The target is a VPA1267 family protein from Gammaproteobacteria, or possibly one domain of it: MANGQQRAQQNLEAFEVWQATQTDDDFKQIAFKGKLNRIEVAKGVGCGKSALNQNPTLRKALKALEDKLRDKGILPPLTESARNNTEPPRVSWRVFYL

The starting binder was a nanobody of 116 residues: EVQLVESGGGLVQAGGSLRLSCAASGSISGAKKAGWYRQAPGKQRVVVASITSDGSTDYSNSVKGRFTISRDNAKNTVYLQMNSLKPEDTAVYYCWLKFPGVPPYWGQGTQVTVSS

Here is the predicted structure of the unmutated complex.
Amino acid sequence: MANGQQRAQQNLEAFEVWQATQTDDDFKQIAFKGKLNRIEVAKGVGCGKSALNQNPTLRKALKALEDKLRDKGILPPLTESARNNTEPPRVSWRVFYL
Amino acid sequence: EVQLVESGGGLVQAGGSLRLSCAASGSISGAKKAGWYRQAPGKQRVVVASITSDGSTDYSNSVKGRFTISRDNAKNTVYLQMNSLKPEDTAVYYCWLKFPGVPPYWGQGTQVTVSS
């Protein structure tokens, strides 16, 4: 049986396999308010939605994917609201306008 | 529906080379992405390489510089050239194809064993 650290590693590896097999159009289909829809990501990966938020390494991997998709124009730029839903910094975030 | 059959696996000495083939039962020209992953006994699945329809490739750091993925749409085949093989490359290697709007097709796997 897997312990919590083993389960977290399994989820990260499942995320990497899922991510690698998606096309840009697949990502567009699950876009929601400037991010990937967390229910759809969890479904594709085979993990609980809470794991996407509570596993620090998985959370970083998902953010890195979303940033890459924004750079490619697959996801729209972050709104101020979506940016502010990450961990707040001491400095204000700027909204990118295109 | 497309079926995928991997071949080219086997036993090889460390430092050796193998070429894996993934033959599709139908045209792969409509596939937007193809790739390989591997799984060693008792280990998690590991993404190895991918190639898009426009020829862009991506590799895991553990294989970069040693492995080369390619696709031949005329032969409906995806290849993985594996050079400078190491014992840690020992795994079952699976190919996959991704067509728009459907889940990926997965192969049944081919065993690669690298002895020291």
């Amino acid at each position: 049986m897997a312990n919590g650290q083993q389960r977290a590693q399994q989820n990260l590896e499942a995320f990497e396999v899922w991510q690698a097999t998606q096309t840009d159009d697949d990502f567009k289909q699950i876009a929601f308010k400037g991010k990937l829809n967390r229910i759809e990501v969890a479904k594709g990966v085979g993990c609980g939605k809470s794991a996407l938020n509570q596993n620090p390494t998985l959370r970083k991997a998902l953010k890195a994917l979303e940033d890459k998709l924004r750079d490619k124009g697959i996801l729209p730029p972050l709104t101020e609201s979506a940016r502010n839903n990450t961990e707040p910094p001491r400095v204000s975030w700027r909204v990118f306008y295109l | 529906e497309v079926q995928l059959v991997e071949s080219g696996g086997g036993l090889v000495q460390a430092g050796g080379s193998l070429r894996l083939s993934c033959a599709a039962s139908g045209s792969i020209s409509g596939a937007k992405k193809a790739g390989w992953y591997r799984q060693a006994p008792g280990k998690q699945r590991v993404v190895v390489a991918s190639i898009t329809s426009d020829g862009s490739t991506d590799y895991s750091n553990s294989v970069k510089g040693r492995f080369t993925i390619s696709r031949d749409n005329a032969k409906n085949t995806v290849y993985l050239q594996m050079n400078s093989l190491k014992p840690e490359d020992t795994a079952v290697y699976y190919c996959w194809l991704k067509f728009p709007g459907v889940p990926p097709y997965w192969g049944q796997g081919t065993q690669v064993t690298v002895s020291s």

The site ran along a target helix bearing E13, V17, A20 and T21, through a short loop at Q22 and T23, and into an acidic stretch that included D26. Residues are numbered sequentially along each chain, without an antibody numbering scheme. All structures and binding effects described here came from computation, and none from measurement.

The nanobody's framework lay against the helix, with Q44 on E13, R45 on V17, V47 on V17 and A20, and W106 on V17 and T21. From CDR1, K32 rested on the target's T23 and K33 hydrogen-bonded to the backbone of A20. From CDR3, W96 covered A20 and T21, P104 lay against T21, and K98 formed a salt bridge with D26. Each mutant was made from the working design, the best nanobody up to that point, and compared with it.

W96L was predicted to destabilize the complex severely. The CDR3 tryptophan had laid its broad ring over the target's A20 and T21, whereas with leucine no binding pose could be assigned reliably. A branched side chain may have fitted this spot poorly, though without a dependable structure that remained a guess. The starting design was retained.

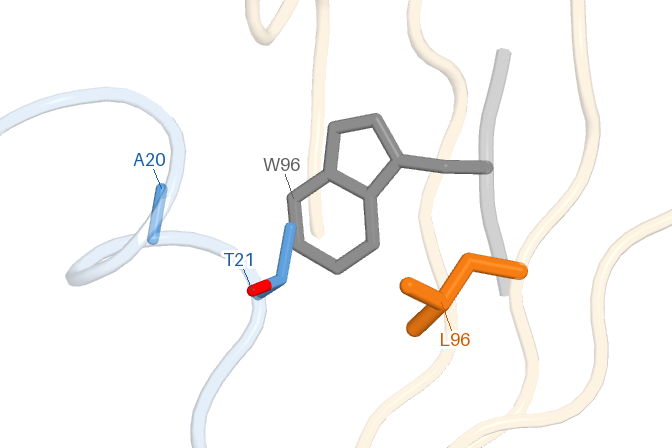
W96L beside target residues A20 and T21, with the old side chain in gray, the new one in orange and the target's residues in blue. Throughout, dashed lines are the polar contacts of just the one model drawn; the text counts only contacts that most of the models share.

With K33F, in CDR1, predicted affinity was far lower. Lysine had donated a hydrogen bond to the backbone of the target's A20, something a phenyl ring cannot do. The mutant had no trustworthy placement on the target and was dropped.

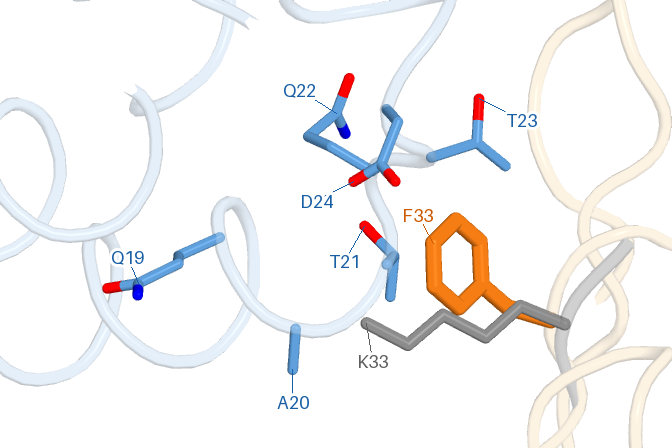
K33F, laid onto the earlier pose, near target residues Q19 to D24.

The pair K32Q and P104T lowered predicted affinity and was set aside. The nanobody's K32 had leaned on the target's T23, and P104 on T21, but the mutant's pose was uncertain. One mutation removed a positive charge near an acidic stretch and the other replaced a rigid ring in CDR3, so either could have been responsible.

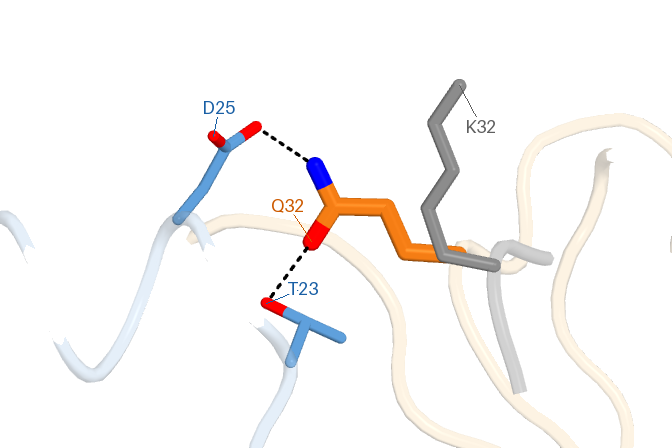
K32Q with target residues T23 and D25.

Combining K33R with G101Y was predicted to destabilize the complex greatly. The first mutation altered the group that bonded to the target's A20 backbone, while the second put a large ring where a CDR3 glycine had only grazed the target's D26. No reliable pose emerged, and this discarded mutant alone could not apportion the loss.

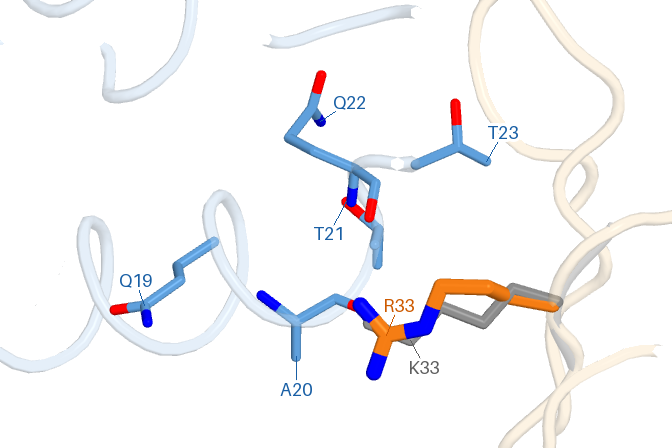
K33R, superimposed on the earlier pose, with target residues Q19 to T23.

For K98Q, predicted affinity was lower. Glutamine can form hydrogen bonds but carries no charge, so it could not reproduce the salt bridge from this CDR3 position to the target's D26. That plausibly explained the loss, although the new contacts could not be established. Lysine stayed.

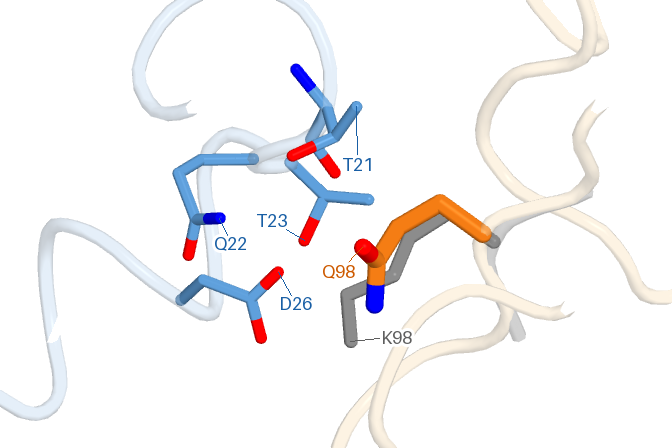
K98Q, placed on the earlier pose, with target residues T21, Q22, T23 and D26.

K33R on its own gave a much lower predicted affinity, with no dependable pose. It was therefore enough to cause a large loss without G101Y. Arginine keeps the positive charge, but its wide, flat guanidinium group may not have met the target's A20 backbone as lysine's compact amine did. It was not adopted.

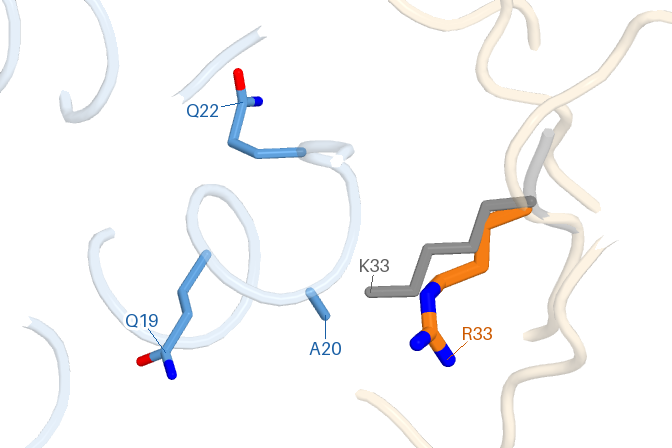
K33R, overlaid on the earlier pose, near target residues Q19, A20 and Q22.

K98Y was predicted to destabilize the complex and was also discarded. Tyrosine offered a ring and a hydroxyl in place of the charged amine that had paired with the target's D26, and the binding geometry became uncertain. As with glutamine, the missing charge was the simplest explanation.

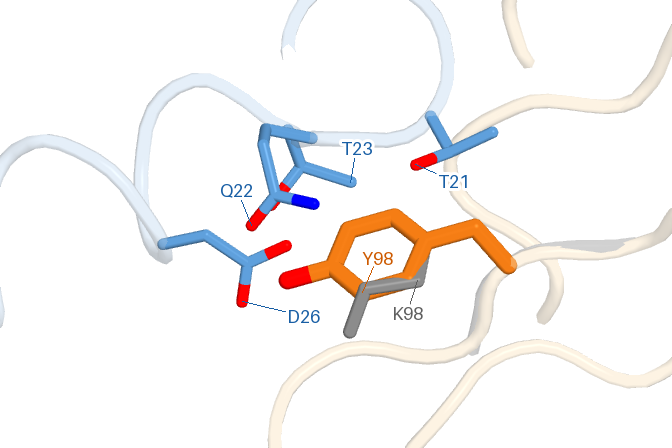
K98Y, laid onto the earlier pose, among target residues T21, Q22, T23 and D26.

Predicted affinity fell with P104I. Proline had sat against the target's T21, and although isoleucine is also nonpolar, no convincing pose was found for it. Proline restricts the backbone, so it may have helped shape CDR3 as well as supplying a contact. The working design remained the starting sequence.

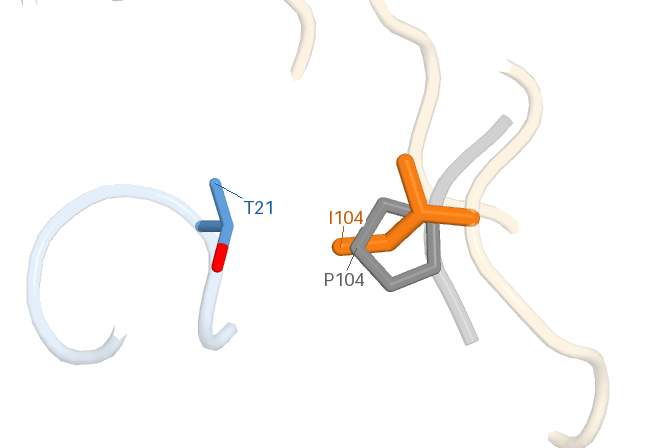
P104I next to the target's T21.

K33S brought a steep drop in predicted affinity and was rejected. Serine can donate a hydrogen bond, but it is uncharged and probably too short to reach the target's A20 backbone as lysine had. The model again could not settle how the nanobody would sit.

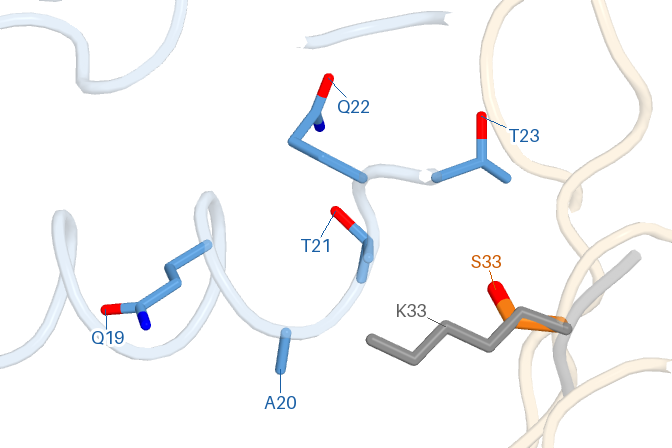
K33S, set on the earlier pose, with target residues Q19 to T23.

Together, T52E in CDR2 and P100S in CDR3 were predicted to stabilize the complex. Neither original residue had made a steady contact with the target. The new S100 just brushed the target's D25, while E52 lay near the target's D24, a pairing of like charges that would normally be unfavorable. These contacts did not explain the gain. Removing the proline may have let CDR3 settle differently, but neither mutation was tested alone. Both entered the working design.

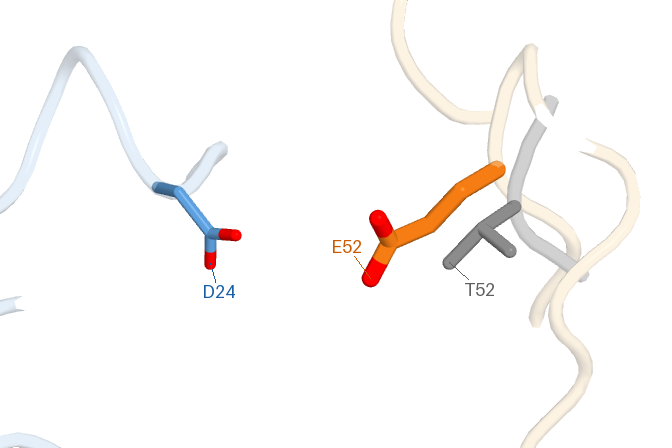
T52E and the target's D24.

A31V left predicted affinity essentially unchanged. Neither alanine nor valine at this CDR1 position touched the target steadily, so the extra nonpolar bulk had no partner there. Elsewhere, a hydrogen bond from the nanobody's Q44 to the target's Q9 disappeared at no evident cost. Alanine was kept.

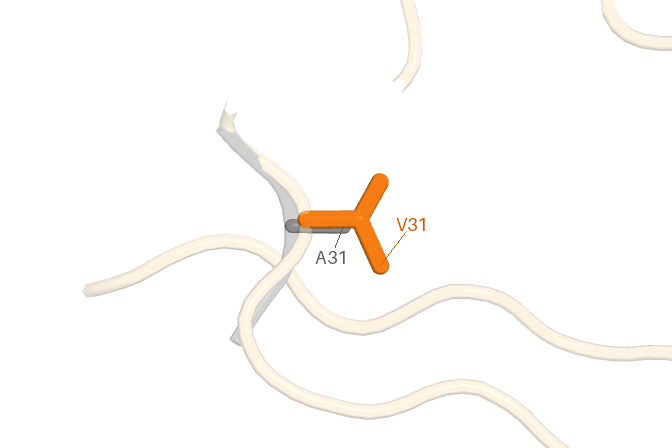
A31V, with no target residue close enough to be drawn.

The double mutant K32S and K33R had a far lower predicted affinity. In the working design, K32 rested on the target's T23, and K33 hydrogen-bonded to the backbones of both A20 and Q22. The mutant could not be placed with confidence and was dropped. Since K33R had already been costly alone, little could be inferred about serine at position 32.

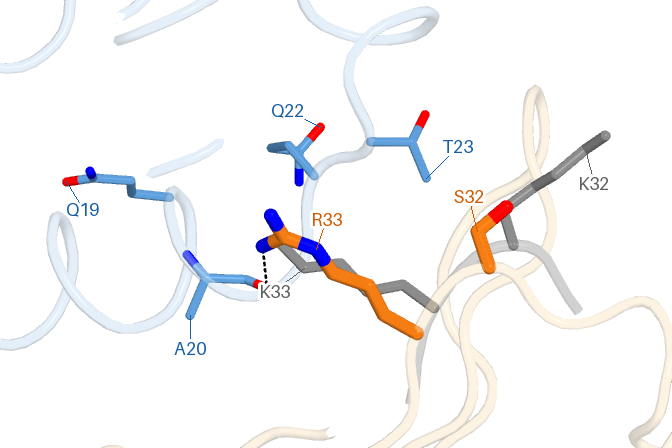
K32S and K33R with target residues Q19, A20, Q22 and T23.

Pairing K33S with W96Y was predicted to destabilize the complex sharply, and neither was carried forward. The lysine's bonds to the target backbone were given up, and a smaller aromatic ring replaced the tryptophan over the target's A20 and T21. No reliable pose remained. The earlier loss with K33S alone meant that tyrosine's own effect could not be judged.

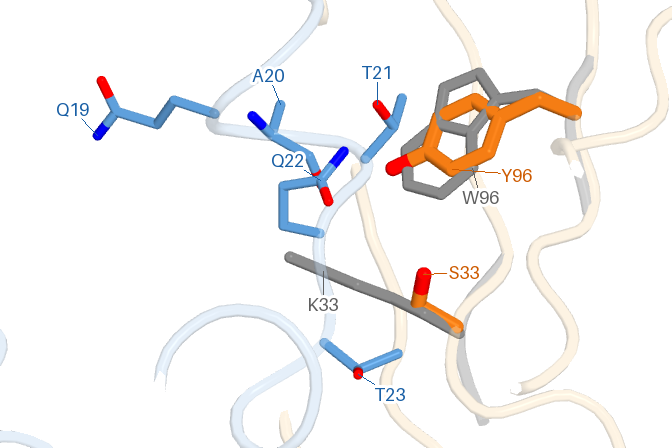
K33S and W96Y, superimposed on the earlier pose, near target residues Q19 to T23.

With W96N and S100K, predicted affinity was much lower. A polar amide replaced the ring on the target's A20 and T21, and a long cation replaced the serine at the edge of D25. Lysine near an aspartate might seem attractive, but the pose was too uncertain to show any such pairing. The mutant was discarded.

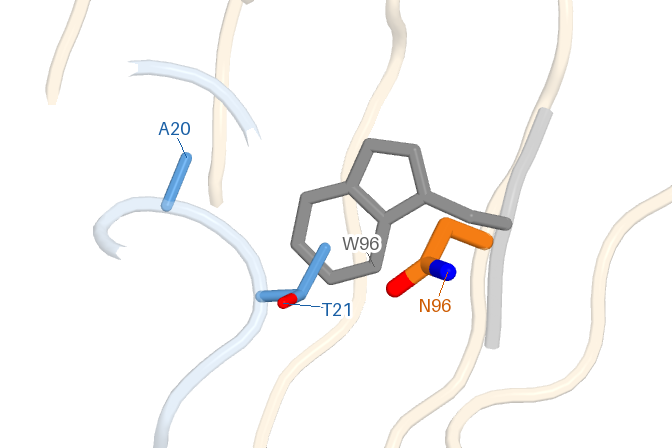
W96N beside target residues A20 and T21.

W96N alone was also predicted to destabilize the complex heavily, so the previous loss did not require S100K. Tryptophan's contacts with the target's A20 and T21 gave way to an unresolved pose. Like leucine, asparagine branches at its gamma carbon, a shape that may have suited this spot poorly. The working design was unchanged.

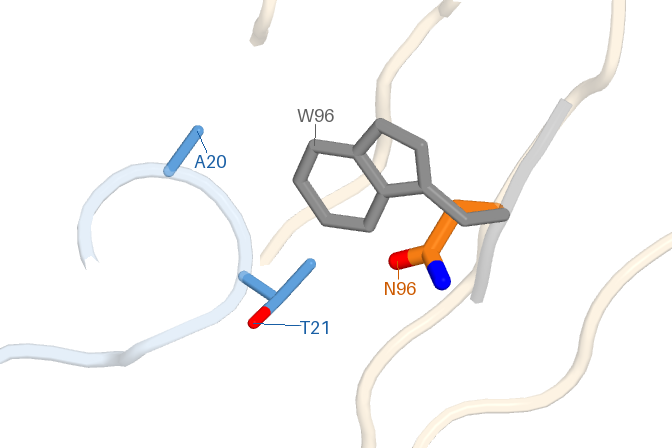
The single mutation W96N with target residues A20 and T21.

K33M cut predicted affinity drastically and was not kept. Methionine approximates lysine's long, unbranched shape but lacks the amine that bonded to the backbone of the target's A20 and Q22, and it yielded no credible pose. Taken with phenylalanine, arginine and serine, this suggested that the position needed both lysine's reach and its small charged tip.

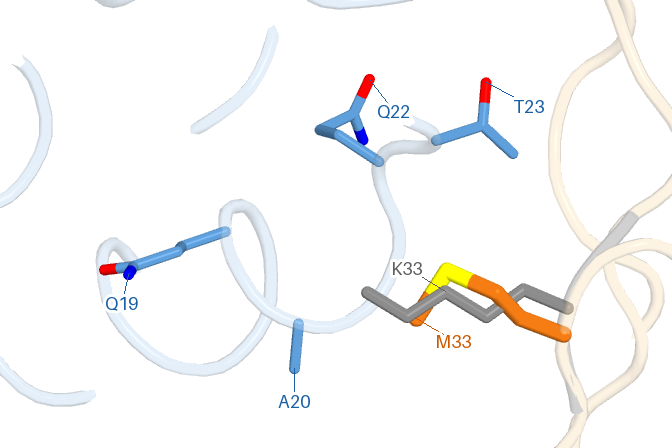
K33M near target residues Q19, A20, Q22 and T23.

For G101F, predicted affinity was higher. Glycine had scarcely reached the target's D26, whereas phenylalanine lay against D25 and Q29 and used its backbone to hydrogen-bond to D26. Even polar residues have carbon atoms on which a ring can rest. Nearby, the nanobody's K32 gained a salt bridge to D25, and S100 gained hydrogen bonds to T23 and D25.

Some contacts along the helix were lost: the hydrogen bonds from Q44 to the target's Q9 backbone and from the R45 backbone to the target's E13, and the packing of W96 on the target's A20. The closer fit at the acidic stretch apparently outweighed them, and F101 joined the working design.

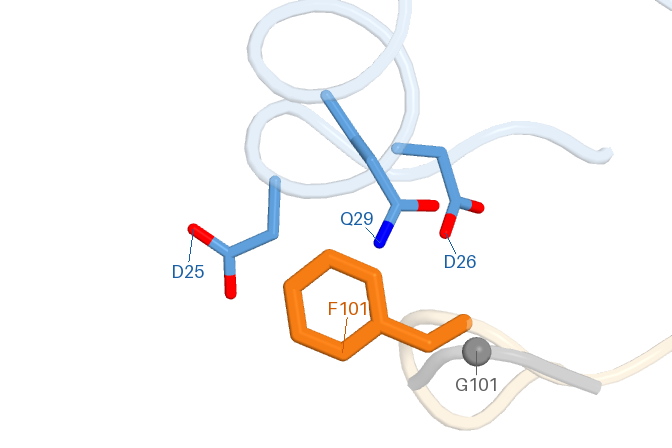
G101F with target residues D25, D26 and Q29.

K98N was predicted to destabilize the complex. Lysine had lain against the target's T21 while forming its salt bridge with D26. Asparagine hydrogen-bonded to D26 and the T21 backbone and touched T23, but the nanobody's S100 lost its hold on the target's D25. Neutral hydrogen bonds seemed a poor substitute for the ion pair, in keeping with the glutamine and tyrosine mutants, and lysine was retained.

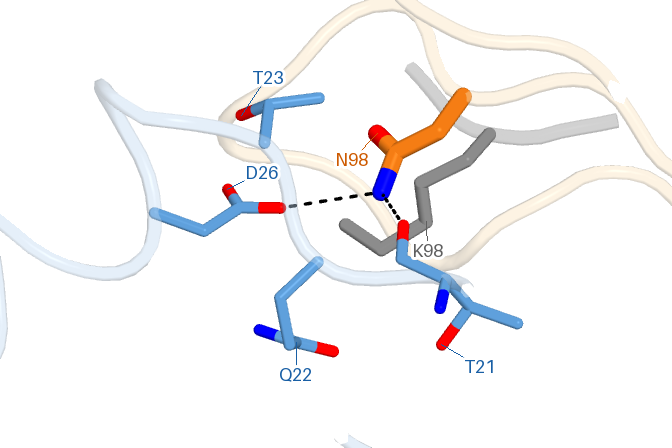
K98N among target residues T21, Q22, T23 and D26.

W96S raised predicted affinity and was carried forward. By this stage the tryptophan packed only against the target's T21, which serine hardly touched. The nanobody's framework Y37, however, gained contact with the target's V17. K33 exchanged its hydrogen bond to the A20 backbone for one to the Q19 backbone, and now also lay against Q22. A very small residue may have let these neighbors settle closer. Leucine and asparagine had been tested before F101 was present, so the contrast could reflect the background as well as the side chain.

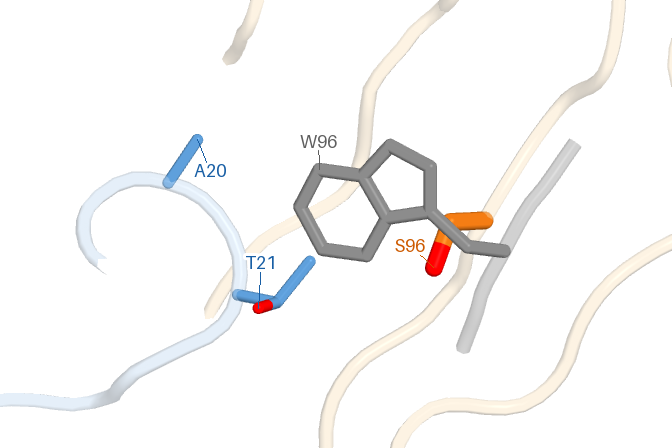
W96S beside target residues A20 and T21.

This last mutant, carrying T52E, W96S, P100S and G101F, was the best design overall. Its predicted affinity was far higher than that of the starting nanobody, and its interface was modelled with confidence.

The final sequence was: EVQLVESGGGLVQAGGSLRLSCAASGSISGAKKAGWYRQAPGKQRVVVASIESDGSTDYSNSVKGRFTISRDNAKNTVYLQMNSLKPEDTAVYYCSLKFSFVPPYWGQGTQVTVSS

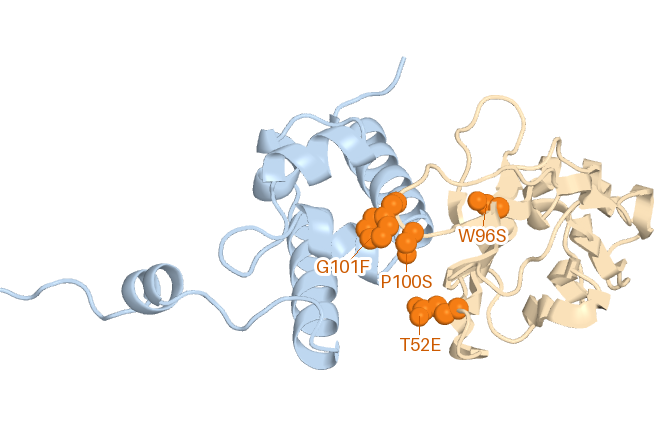
The final complex, with the target in pale blue, the nanobody in pale orange and the side chains that differ from the start as orange spheres.

The predictions favored a binder that combined a largely nonpolar face for the target's helix with positive charges and hydrogen-bond donors for the loop and acidic stretch. In the final model, the nanobody's Y37, V47, P104 and W106 together covered the target's V17, A20 and T21, while Q44 and V46 met the helix around Q10 and E13. Lysine was preferred at binder position 33 for reaching the target backbone at Q19 and Q22, and at 98 for pairing with D26. At the target's D25, K32 supplied a salt bridge, S100 a hydrogen bond and F101 an aromatic surface that extended to Q29, although only F101 among these was tested in isolation. E52 had no demonstrated benefit of its own.

The predictions argued against replacing K33, even with arginine, against neutral residues at 98, and against exchanging P104 for isoleucine. At position 96 they disfavored leucine and asparagine in the earlier designs, and favored serine over tryptophan once F101 was in place.